Q: The target is an ADF-H domain-containing protein, with this sequence: MDESEIQEKLKNGWIKSRLYIEIMAGEKQLAEDALKEHVRKLKDVKDSVVLNEKYEGIQEVQNPPKGIKQAFSEVVQIDLLARNIDTLLYIVIFYAPSAVEVLEPHDLKIGIEQVQTVMNSVADLVHRFAASGLGGVVISTQQKPQA

The starting design is a 94-residue minibinder: NDLTKLIARGFLFNMYNAALTYLALFLADLKRDKDNAKEILKIVEEFEKEFLKDFEKKAKIVIGDDPELIKEYEKTKKEIKKKFKEFIDFLKKQ

Here is the predicted structure of the unmutated complex.
């Protein structure tokens, strides 16, 4: 997709974002293969266009999860266009990036109904965590690269 | 609302994939030291209990009282238990 096509989509309400997606596996080749397959599935998401993929290289995990003796990880940086915020939400929820950067457009018009839906969903989650009595732990795990 | 259901469904999908990822990690540890199958079996049996307990705790938060989502949770939990059972049975044959 050339720059003029990208600018046309942005004018039509599409959102350009950068996702950092990390995968963990027990072997280097498996980590590479699994991450590439994850990205291949992402490319099939309707109402989205993957623009660029940058694989950062396989690294050995310094502190593997409890019970695991050795693990490997890799991060891919994905630039994509999503048709609207609903599409971007779907991608973030199901593809679970460790970080998201919204790049363009600088100014985005969102309907008041969508804003209300997002705010109510966040409020519901926060109240449910507080009511659990064990609170907060799931939110804290979103801060780690291994997501 | 629709976003709340989407978040809950994403949670279920990601918990299932997390279970598969852990089993693959345990399999890789076994391949590196096949004499360690009995120790890995003990670790995996305890891990399954802790994983399912954590899954239930988080599911109560994310799903709440929605009967459709509770049904989806029970289905996902059953699939996870099946995957652990298959791997545990495999380890016992080692």
């Amino acid at each position: 997709m050339d720059e003029s096509e990208i600018q046309e989509k942005l004018k039509n309400g599409w959102i350009k974002s950068r996702l950092y997606i990390e995968i963990m596996a027990g072997e280097k080749q498996l980590a590479e293969d699994a991450l590439k397959e994850h990205v291949r599935k992402l490319k099939d998401v309707k109402d989205s266009v993957v623009l660029n993929e940058k694989y950062e290289g396989i690294q050995e995990v310094q502190n593997p999860p409890k019970g695991i003796k050795q693990a490997f990880s890799e991060v891919v940086q994905i630039d994509l266009l999503a048709r609207n915020i609903d599409t971007l939400l779907y991608i973030v929820i199901f593809y679970a990036p460790s970080a998201v950067e919204v790049l363009e457009p600088h100014d985005l018009k969102i309907g008041i109904e969508q804003v209300q839906t997002v705010m109510n969903s966040v409020a519901d989650l926060v109240h449910r965590f507080a009511a659990s009595g064990l609170g907060g732990v799931v939110i804290s795990t979103q801060q780690k690269p291994q997501a | 609302n629709d976003l709340t259901k989407l978040i809950a469904r994403g949670f279920l999908f990601n918990m299932y994939n997390a279970a598969l990822t852990y089993l693959a990690l345990f399999l890789a540890d076994l391949k590196r030291d096949k004499d360690n199958a009995k120790e890995i079996l003990k670790i995996v049996e305890e891990f399954e209990k802790e994983f399912l307990k954590d899954f239930e705790k988080k599911a109560k938060i994310v799903i709440g009282d929605d009967p459709e989502l509770i049904k989806e949770y029970e289905k996902t939990k059953k699939e996870i238990k099946k995957k652990f059972k298959e791997f545990i049975d495999f380890l016992k044959k080692q």

Where do they meet?

A: Everything described here, structures and binding outcomes alike, is computed rather than measured. The binder's first helix runs across the target's helical residues Tyr90, Ile93, Phe94, Ser121 and Leu125, then reaches Met24, Ala25 and the loop from Pro65 to Ala71. Its second helix meets the target's Arg128, Phe129 and Ser132. Each variant is built on, and compared with, the best design so far, called the template.

Q: Is the variant with N14H, L25F and I63V a weaker or stronger partner for the target?

A: Weaker, by prediction. Binder His14 keeps asparagine's hydrogen bond to the target's Ile93 backbone and adds contact with Phe94. Binder Phe25 keeps leucine's contacts and also reaches the target's Gly26, while position 63 stays peripheral. However, binder Asp29 and Arg32 lose hydrogen bonds to the target backbone at Lys69 and Gln70, despite a new salt bridge from binder Lys31 to target Glu27. The bulky ring may disturb that loop's fit, though no mutation is isolated.

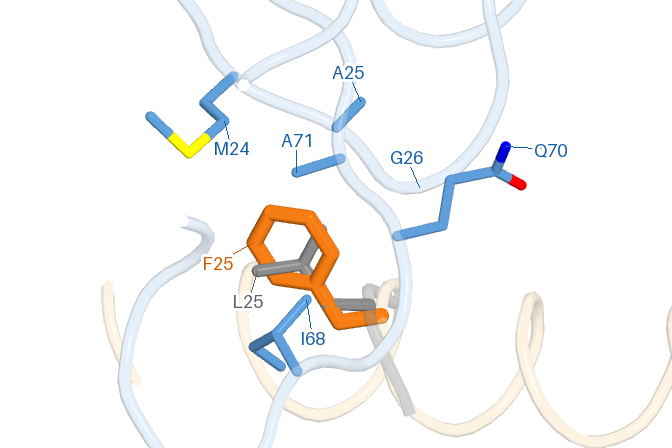
L25F beside target Met24, Ala25, Gly26, Ile68 and Ala71, with the old side chain gray, the new one orange and target residues blue. Each close-up shows one of several predicted models, with close polar atoms joined by dashes; the description keeps to bonds found in a majority of the models.

Q: Does the L6M variant outperform the template at binding?

A: Yes, it is predicted to, and it becomes the template. In the binder's first helix, Leu6 lies against the target's Tyr90, Ile93 and Phe94; methionine touches only the first two here. Elsewhere, binder Glu39 gains a salt bridge to target Lys69. A flexible, unbranched side chain may settle more comfortably on this hydrophobic patch, but the local contacts don't explain the gain.

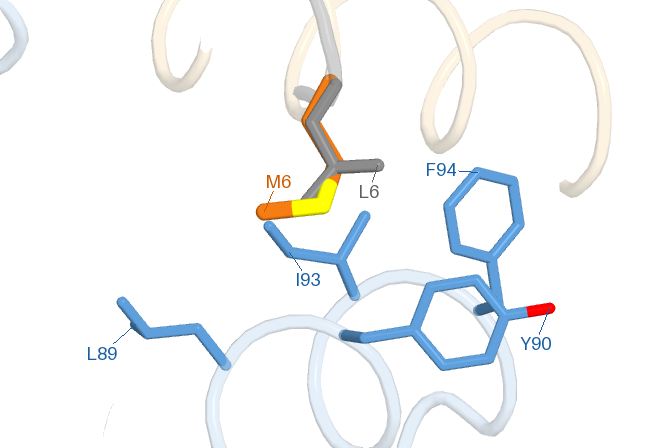
L6M with target Leu89, Tyr90, Ile93 and Phe94.

Q: Is the T4Q variant worth pursuing for binding?

A: No, it is expected to bind worse. Binder Thr4, early in the first helix, hydrogen-bonds to target Ser121 through both backbone and side chain. Glutamine merely rests against Ser121 and bonds to target Asp124 instead, and the salt bridge to Lys69 disappears. A bond from a long, mobile side chain probably repays little of what is lost.

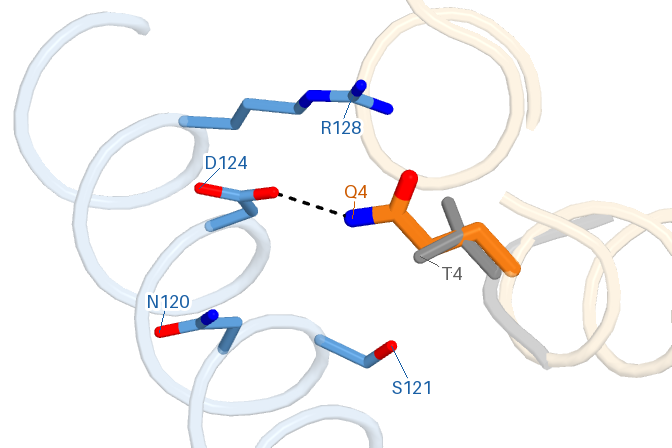
T4Q with target Asn120, Ser121, Asp124 and Arg128.

Q: Give a verdict on T4L with F26Y: tighter, looser, or same binding?

A: Tighter, as modelled, and both mutations carry forward. Binder Leu4 trades threonine's hydrogen bonds for packing against the target's Ser121, Asp124 and Leu125, which may shield more nonpolar surface. Farther along the helix, Tyr26 keeps phenylalanine's contact with target Ile68 and adds a hydrogen bond to the Lys66 backbone. Binder Tyr22 shifts from target Pro65 to Lys66, which binder Phe47 also meets. This variant alone cannot divide the credit.

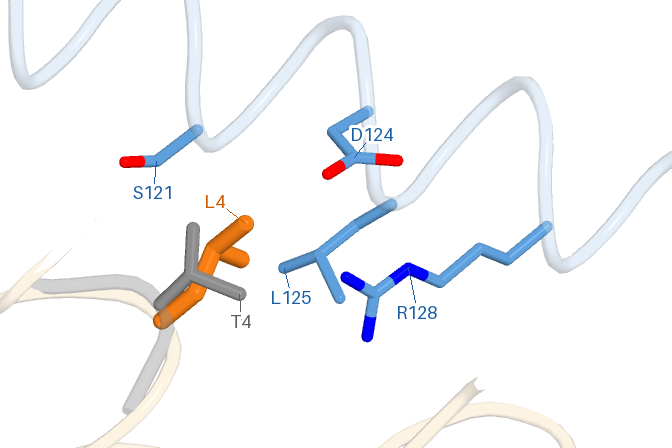
T4L with target Ser121, Asp124, Leu125 and Arg128.

Q: Would you expect R9Q with I61V to help this binder engage the target?

A: No, predicted engagement seems unaffected, so the template stays. Binder position 9 only grazes target Phe94 with either side chain. In the second helix, Ile61 contacts the target's Arg128, Phe129 and Ser132, whereas the smaller valine keeps just Phe129. That hydrophobic contact may be the one that matters most.

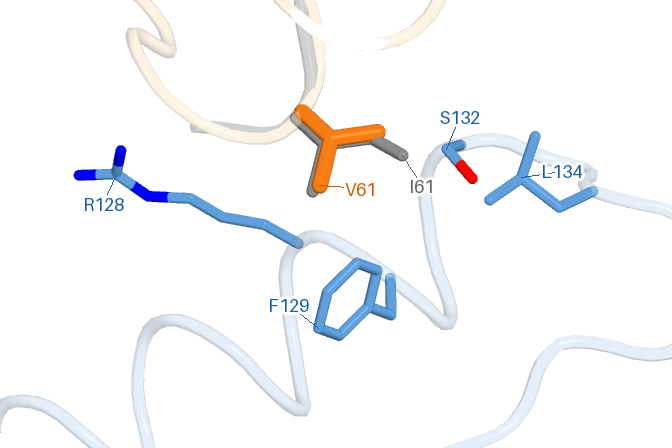
I61V with target Arg128, Phe129, Ser132 and Leu134.

Q: Does the variant with R9Q, K58L and V62Y retain, exceed, or fall short of the template's binding?

A: It exceeds it in the predictions and becomes the template. Binder Gln9 now rests on target Phe94. Leu58 reaches target Phe129, where lysine has no lasting contact. Tyr62 keeps valine's backbone hydrogen bond to target Arg128 and lays its ring against Leu125 and Phe129. Fuller coverage of this hydrophobic patch by the second helix is a plausible cause, though the three mutations arrive together.

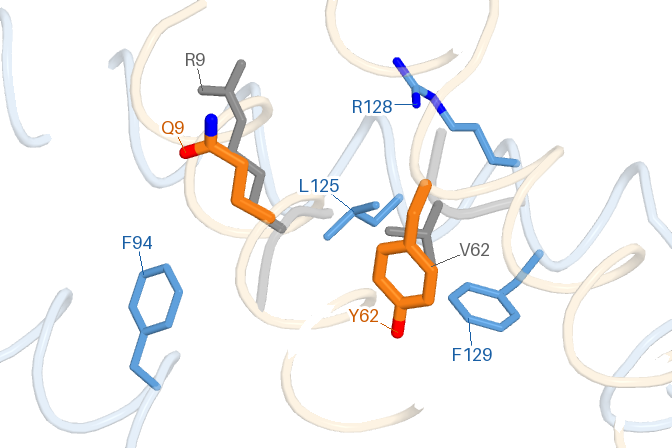
V62Y and R9Q with target Phe94, Leu125, Arg128 and Phe129.

Q: Does N36E make a weaker or stronger partner?

A: Much weaker, the modelling suggests. Binder position 36, in the loop between the first two helices, only brushes target Lys69 as either residue. Yet the pose shifts, and the binder loses contacts of Asn1 with target Ser121, Ile7 with Leu125, and Tyr22 with Lys66. Local contacts don't explain this; asparagine may support a loop shape that aligns the helices.

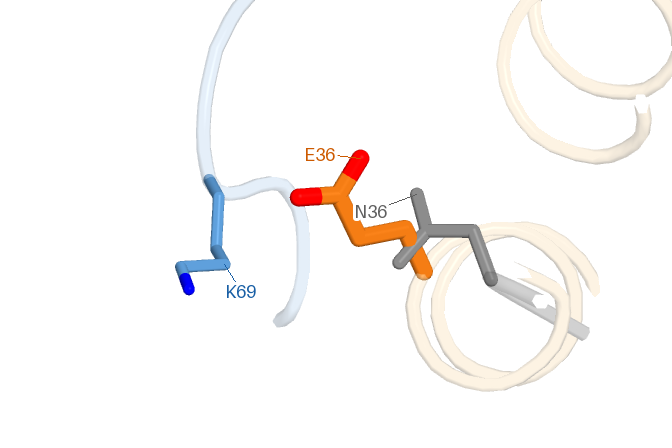
N36E near target Lys69, with the old binder overlaid on the new pose.

Q: Does the variant with Q9V, N14F and K57I outperform the template?

A: No, it is predicted to underperform badly, and has no reliable placement on the target. In the template, binder Gln9 meets target Phe94, Asn14 hydrogen-bonds to the Ile93 backbone, and Lys57 skims Leu134. Phenylalanine's side chain cannot make that bond, and valine is a poor helix former. Either could contribute, but the causes can't be separated.

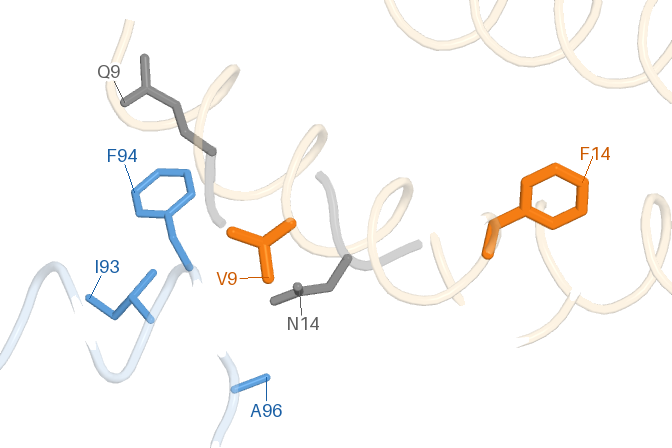
N14F and Q9V overlaid on the template's pose, with target Ile93, Phe94 and Ala96.

Q: Is Y26F worth pursuing?

A: Not for binding, which is computed to be about unchanged, so tyrosine stays. Binder Phe26 still contacts target Ile68 but cannot hydrogen-bond to the Lys66 backbone. Binder Tyr22 also loses contacts with that loop, and Glu39 its salt bridge. These interactions look dispensable, which suggests that Leu4 supplies most of the earlier gain from T4L with F26Y.

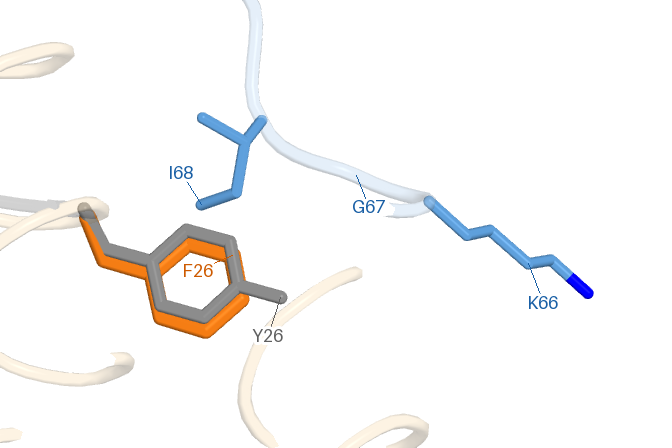
Y26F with target Lys66, Gly67 and Ile68.

Q: What is the verdict on A28S: tighter, looser, or the same?

A: About the same, by prediction, and the template keeps alanine. Both side chains, late in the binder's first helix, sit against target Gly26. Serine is presumably small enough to fit, but its hydroxyl gains no bond to the target.

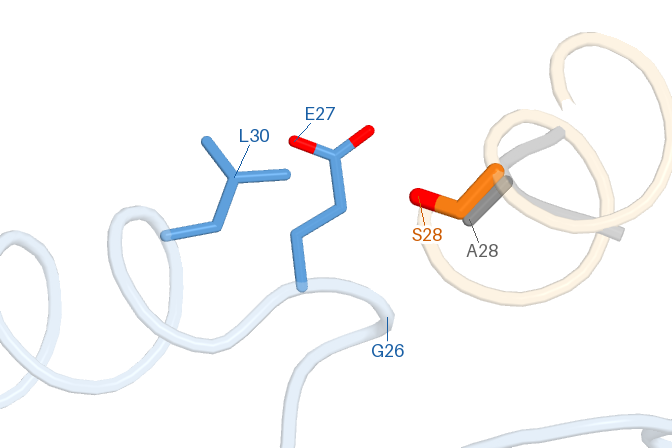
A28S with target Gly26, Glu27 and Leu30.

Q: Would you expect D29T, N36D and K57R together to help engagement?

A: No, they should hinder it severely, and the prediction yields no dependable pose. In the template, binder Asp29 rests against target Lys69 and hydrogen-bonds to the backbone of Lys69 and Gln70, while Asn36 and Lys57 lie at the fringe. Threonine probably cannot reproduce the carboxylate's bonds. Position 36 is also suspect, given the result with N36E.

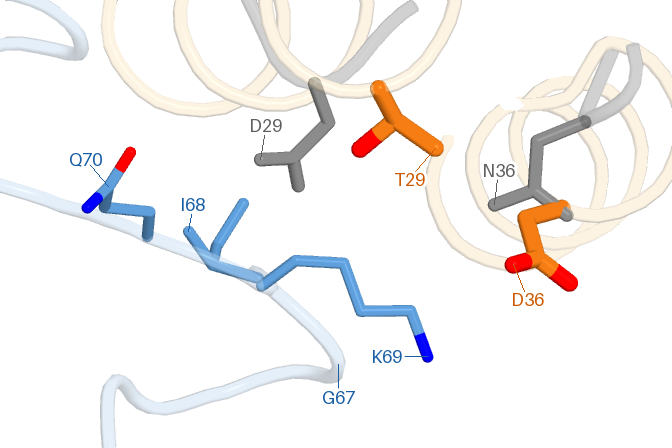
D29T and N36D overlaid on the template's pose, with target Gly67, Ile68, Lys69 and Gln70.

Q: Does I7V retain, exceed, or fall short of the template's binding?

A: Its predicted binding falls short. Binder Ile7 spans the target's Ile93 and Leu125; valine, one carbon smaller, reaches only Ile93. Binder Tyr62 also loses its packing on target Leu125 and Phe129, and Ile61 on Arg128. Ile7 therefore seems to support a hydrophobic cluster involving both binder helices.

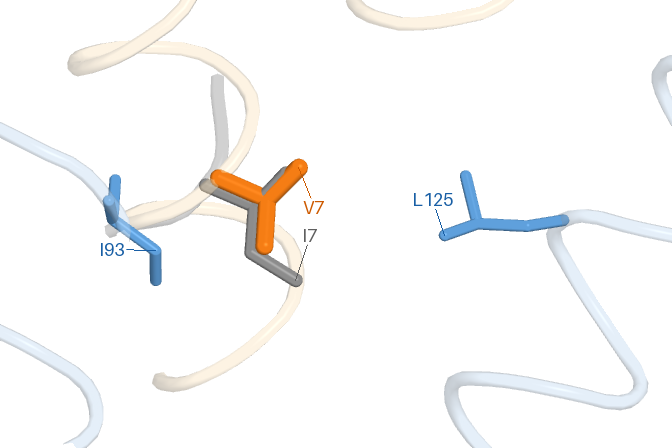
I7V with target Ile93 and Leu125.

Q: Is the variant with I7Y, E50D and I61S a weaker or stronger partner?

A: Far weaker, it appears from the model. Binder Tyr7 still touches target Ile93 and Leu125, though its bulk may fit poorly. Shortening Glu50 to aspartate breaks a salt bridge to target Lys66. Ser61 keeps contact with target Phe129 and hydrogen-bonds to Ser132, but gives up isoleucine's backbone bond to Arg128 and its packing on Arg128, Ser132 and Leu134. Binder Asn1 also loses its bond to target Ser121. The blame may be shared.

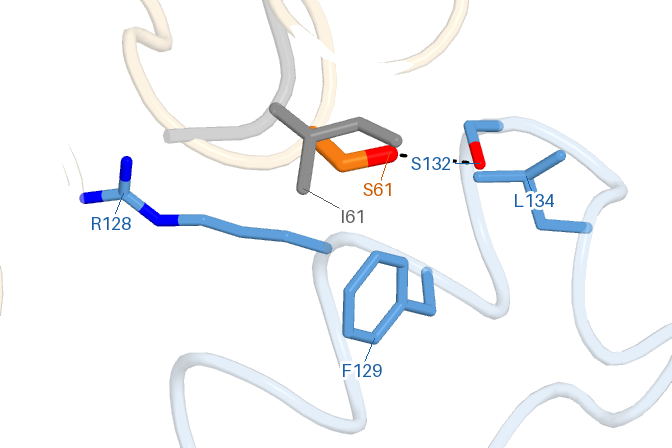
I61S with target Arg128, Phe129, Ser132 and Leu134.

Q: Does L25Q outperform the template?

A: No, predicted binding is far poorer, with no trustworthy pose. Binder Leu25 nestles among the target's Met24, Ala25, Ile68 and Ala71, all nonpolar. Glutamine would put an amide there, probably shedding water without finding hydrogen-bond partners. As the only mutation, it marks this position as a likely hydrophobic anchor.

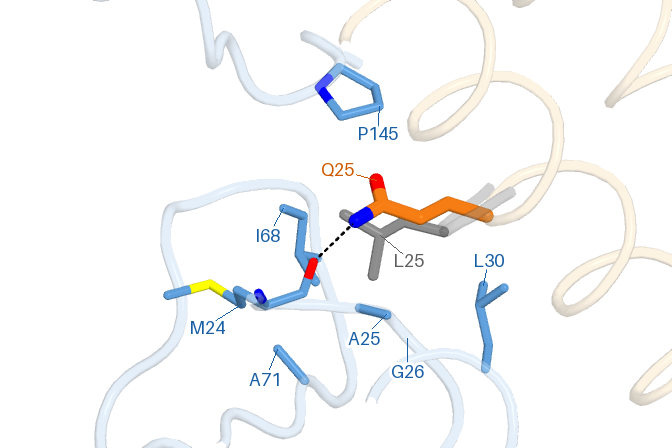
L25Q with target Met24, Ala25, Gly26, Ile68 and Ala71.

Q: Is the variant with L4T, D29E and Y62V worth pursuing?

A: No, it is computed to bind much worse. Binder Thr4 regains a hydrogen bond to target Ser121 but loses leucine's packing, including on Leu125. Val62 keeps the backbone bond to target Arg128 but leaves Leu125 and Phe129. Glu29 preserves aspartate's loop hydrogen bonds and touches target Ile68, although binder Tyr22 and Leu25 lose contacts nearby. Uncovering the hydrophobic patch is a likely cause, but the longer acid may contribute.

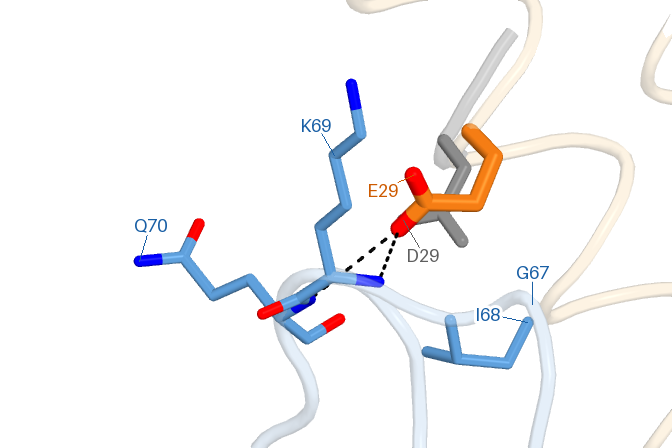
D29E with target Gly67, Ile68, Lys69 and Gln70.

Q: And the verdict on L4P, L25F and Y26M: tighter, looser, or the same?

A: Much looser in the predictions, which cannot place it with confidence. Proline replaces the binder leucine covering target Ser121, Asp124 and Leu125, and may distort the helix. Phe25 may crowd the pocket by target Met24 and Ala71, while Met26 removes the ring resting on Ile68. Their separate effects are unresolved.

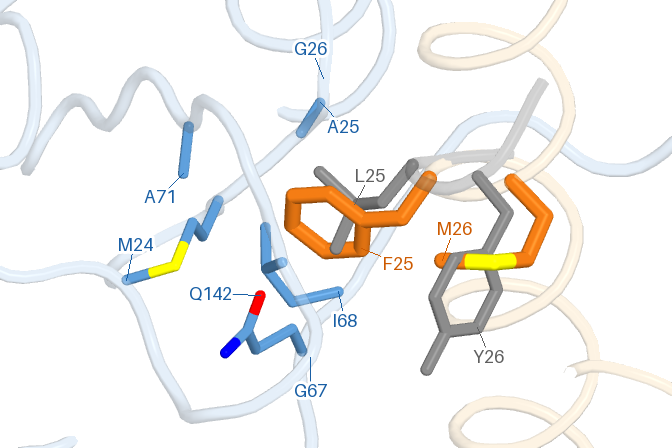
L25F and Y26M with target Met24, Ala25, Gly26, Ile68 and Ala71.

Q: Which design is best overall?

A: The template carrying T4L, L6M, R9Q, F26Y, K58L and V62Y. It has a confidently modelled interface and is predicted to bind far better than the start.

Its sequence is: NDLLKMIAQGFLFNMYNAALTYLALYLADLKRDKDNAKEILKIVEEFEKEFLKDFEKLAKIYIGDDPELIKEYEKTKKEIKKKFKEFIDFLKKQ

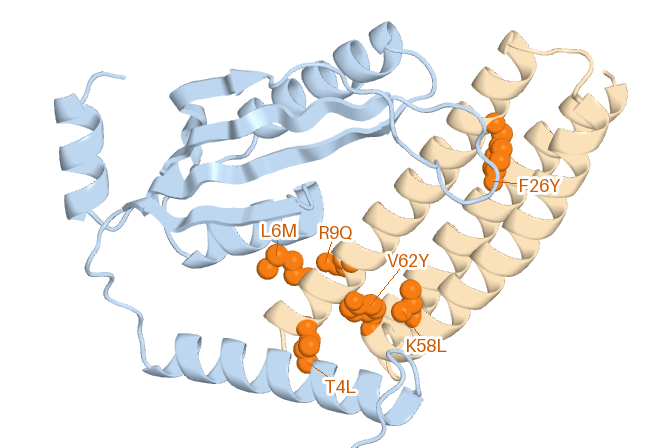
The final complex, with the target pale blue, the binder pale orange and side chains that differ from the start as orange spheres.

Q: What does this target want from a binder?

A: The predictions favor hydrophobic coverage of two regions. On the target's helices, that means binder Leu4, Met6 and Ile7 across Tyr90, Ile93, Phe94 and Leu125, with Leu58, Tyr62 and a nonpolar residue at 61 around Phe129. At the target's Met24 and Ile68, it means leucine at binder position 25, flanked by either aromatic ring tried at 26 and a small residue at 28.

They also favor keeping hydrogen bonds to the target backbone, from binder Asn14 to Ile93 and from Asp29 and Arg32 to the Lys69–Gln70 loop, although those positions are never tested alone. The clearest things to avoid in the binder are glutamine at 4 or 25, a shorter side chain at 7, and glutamate in place of Asn36, even though that loop residue hardly meets the target.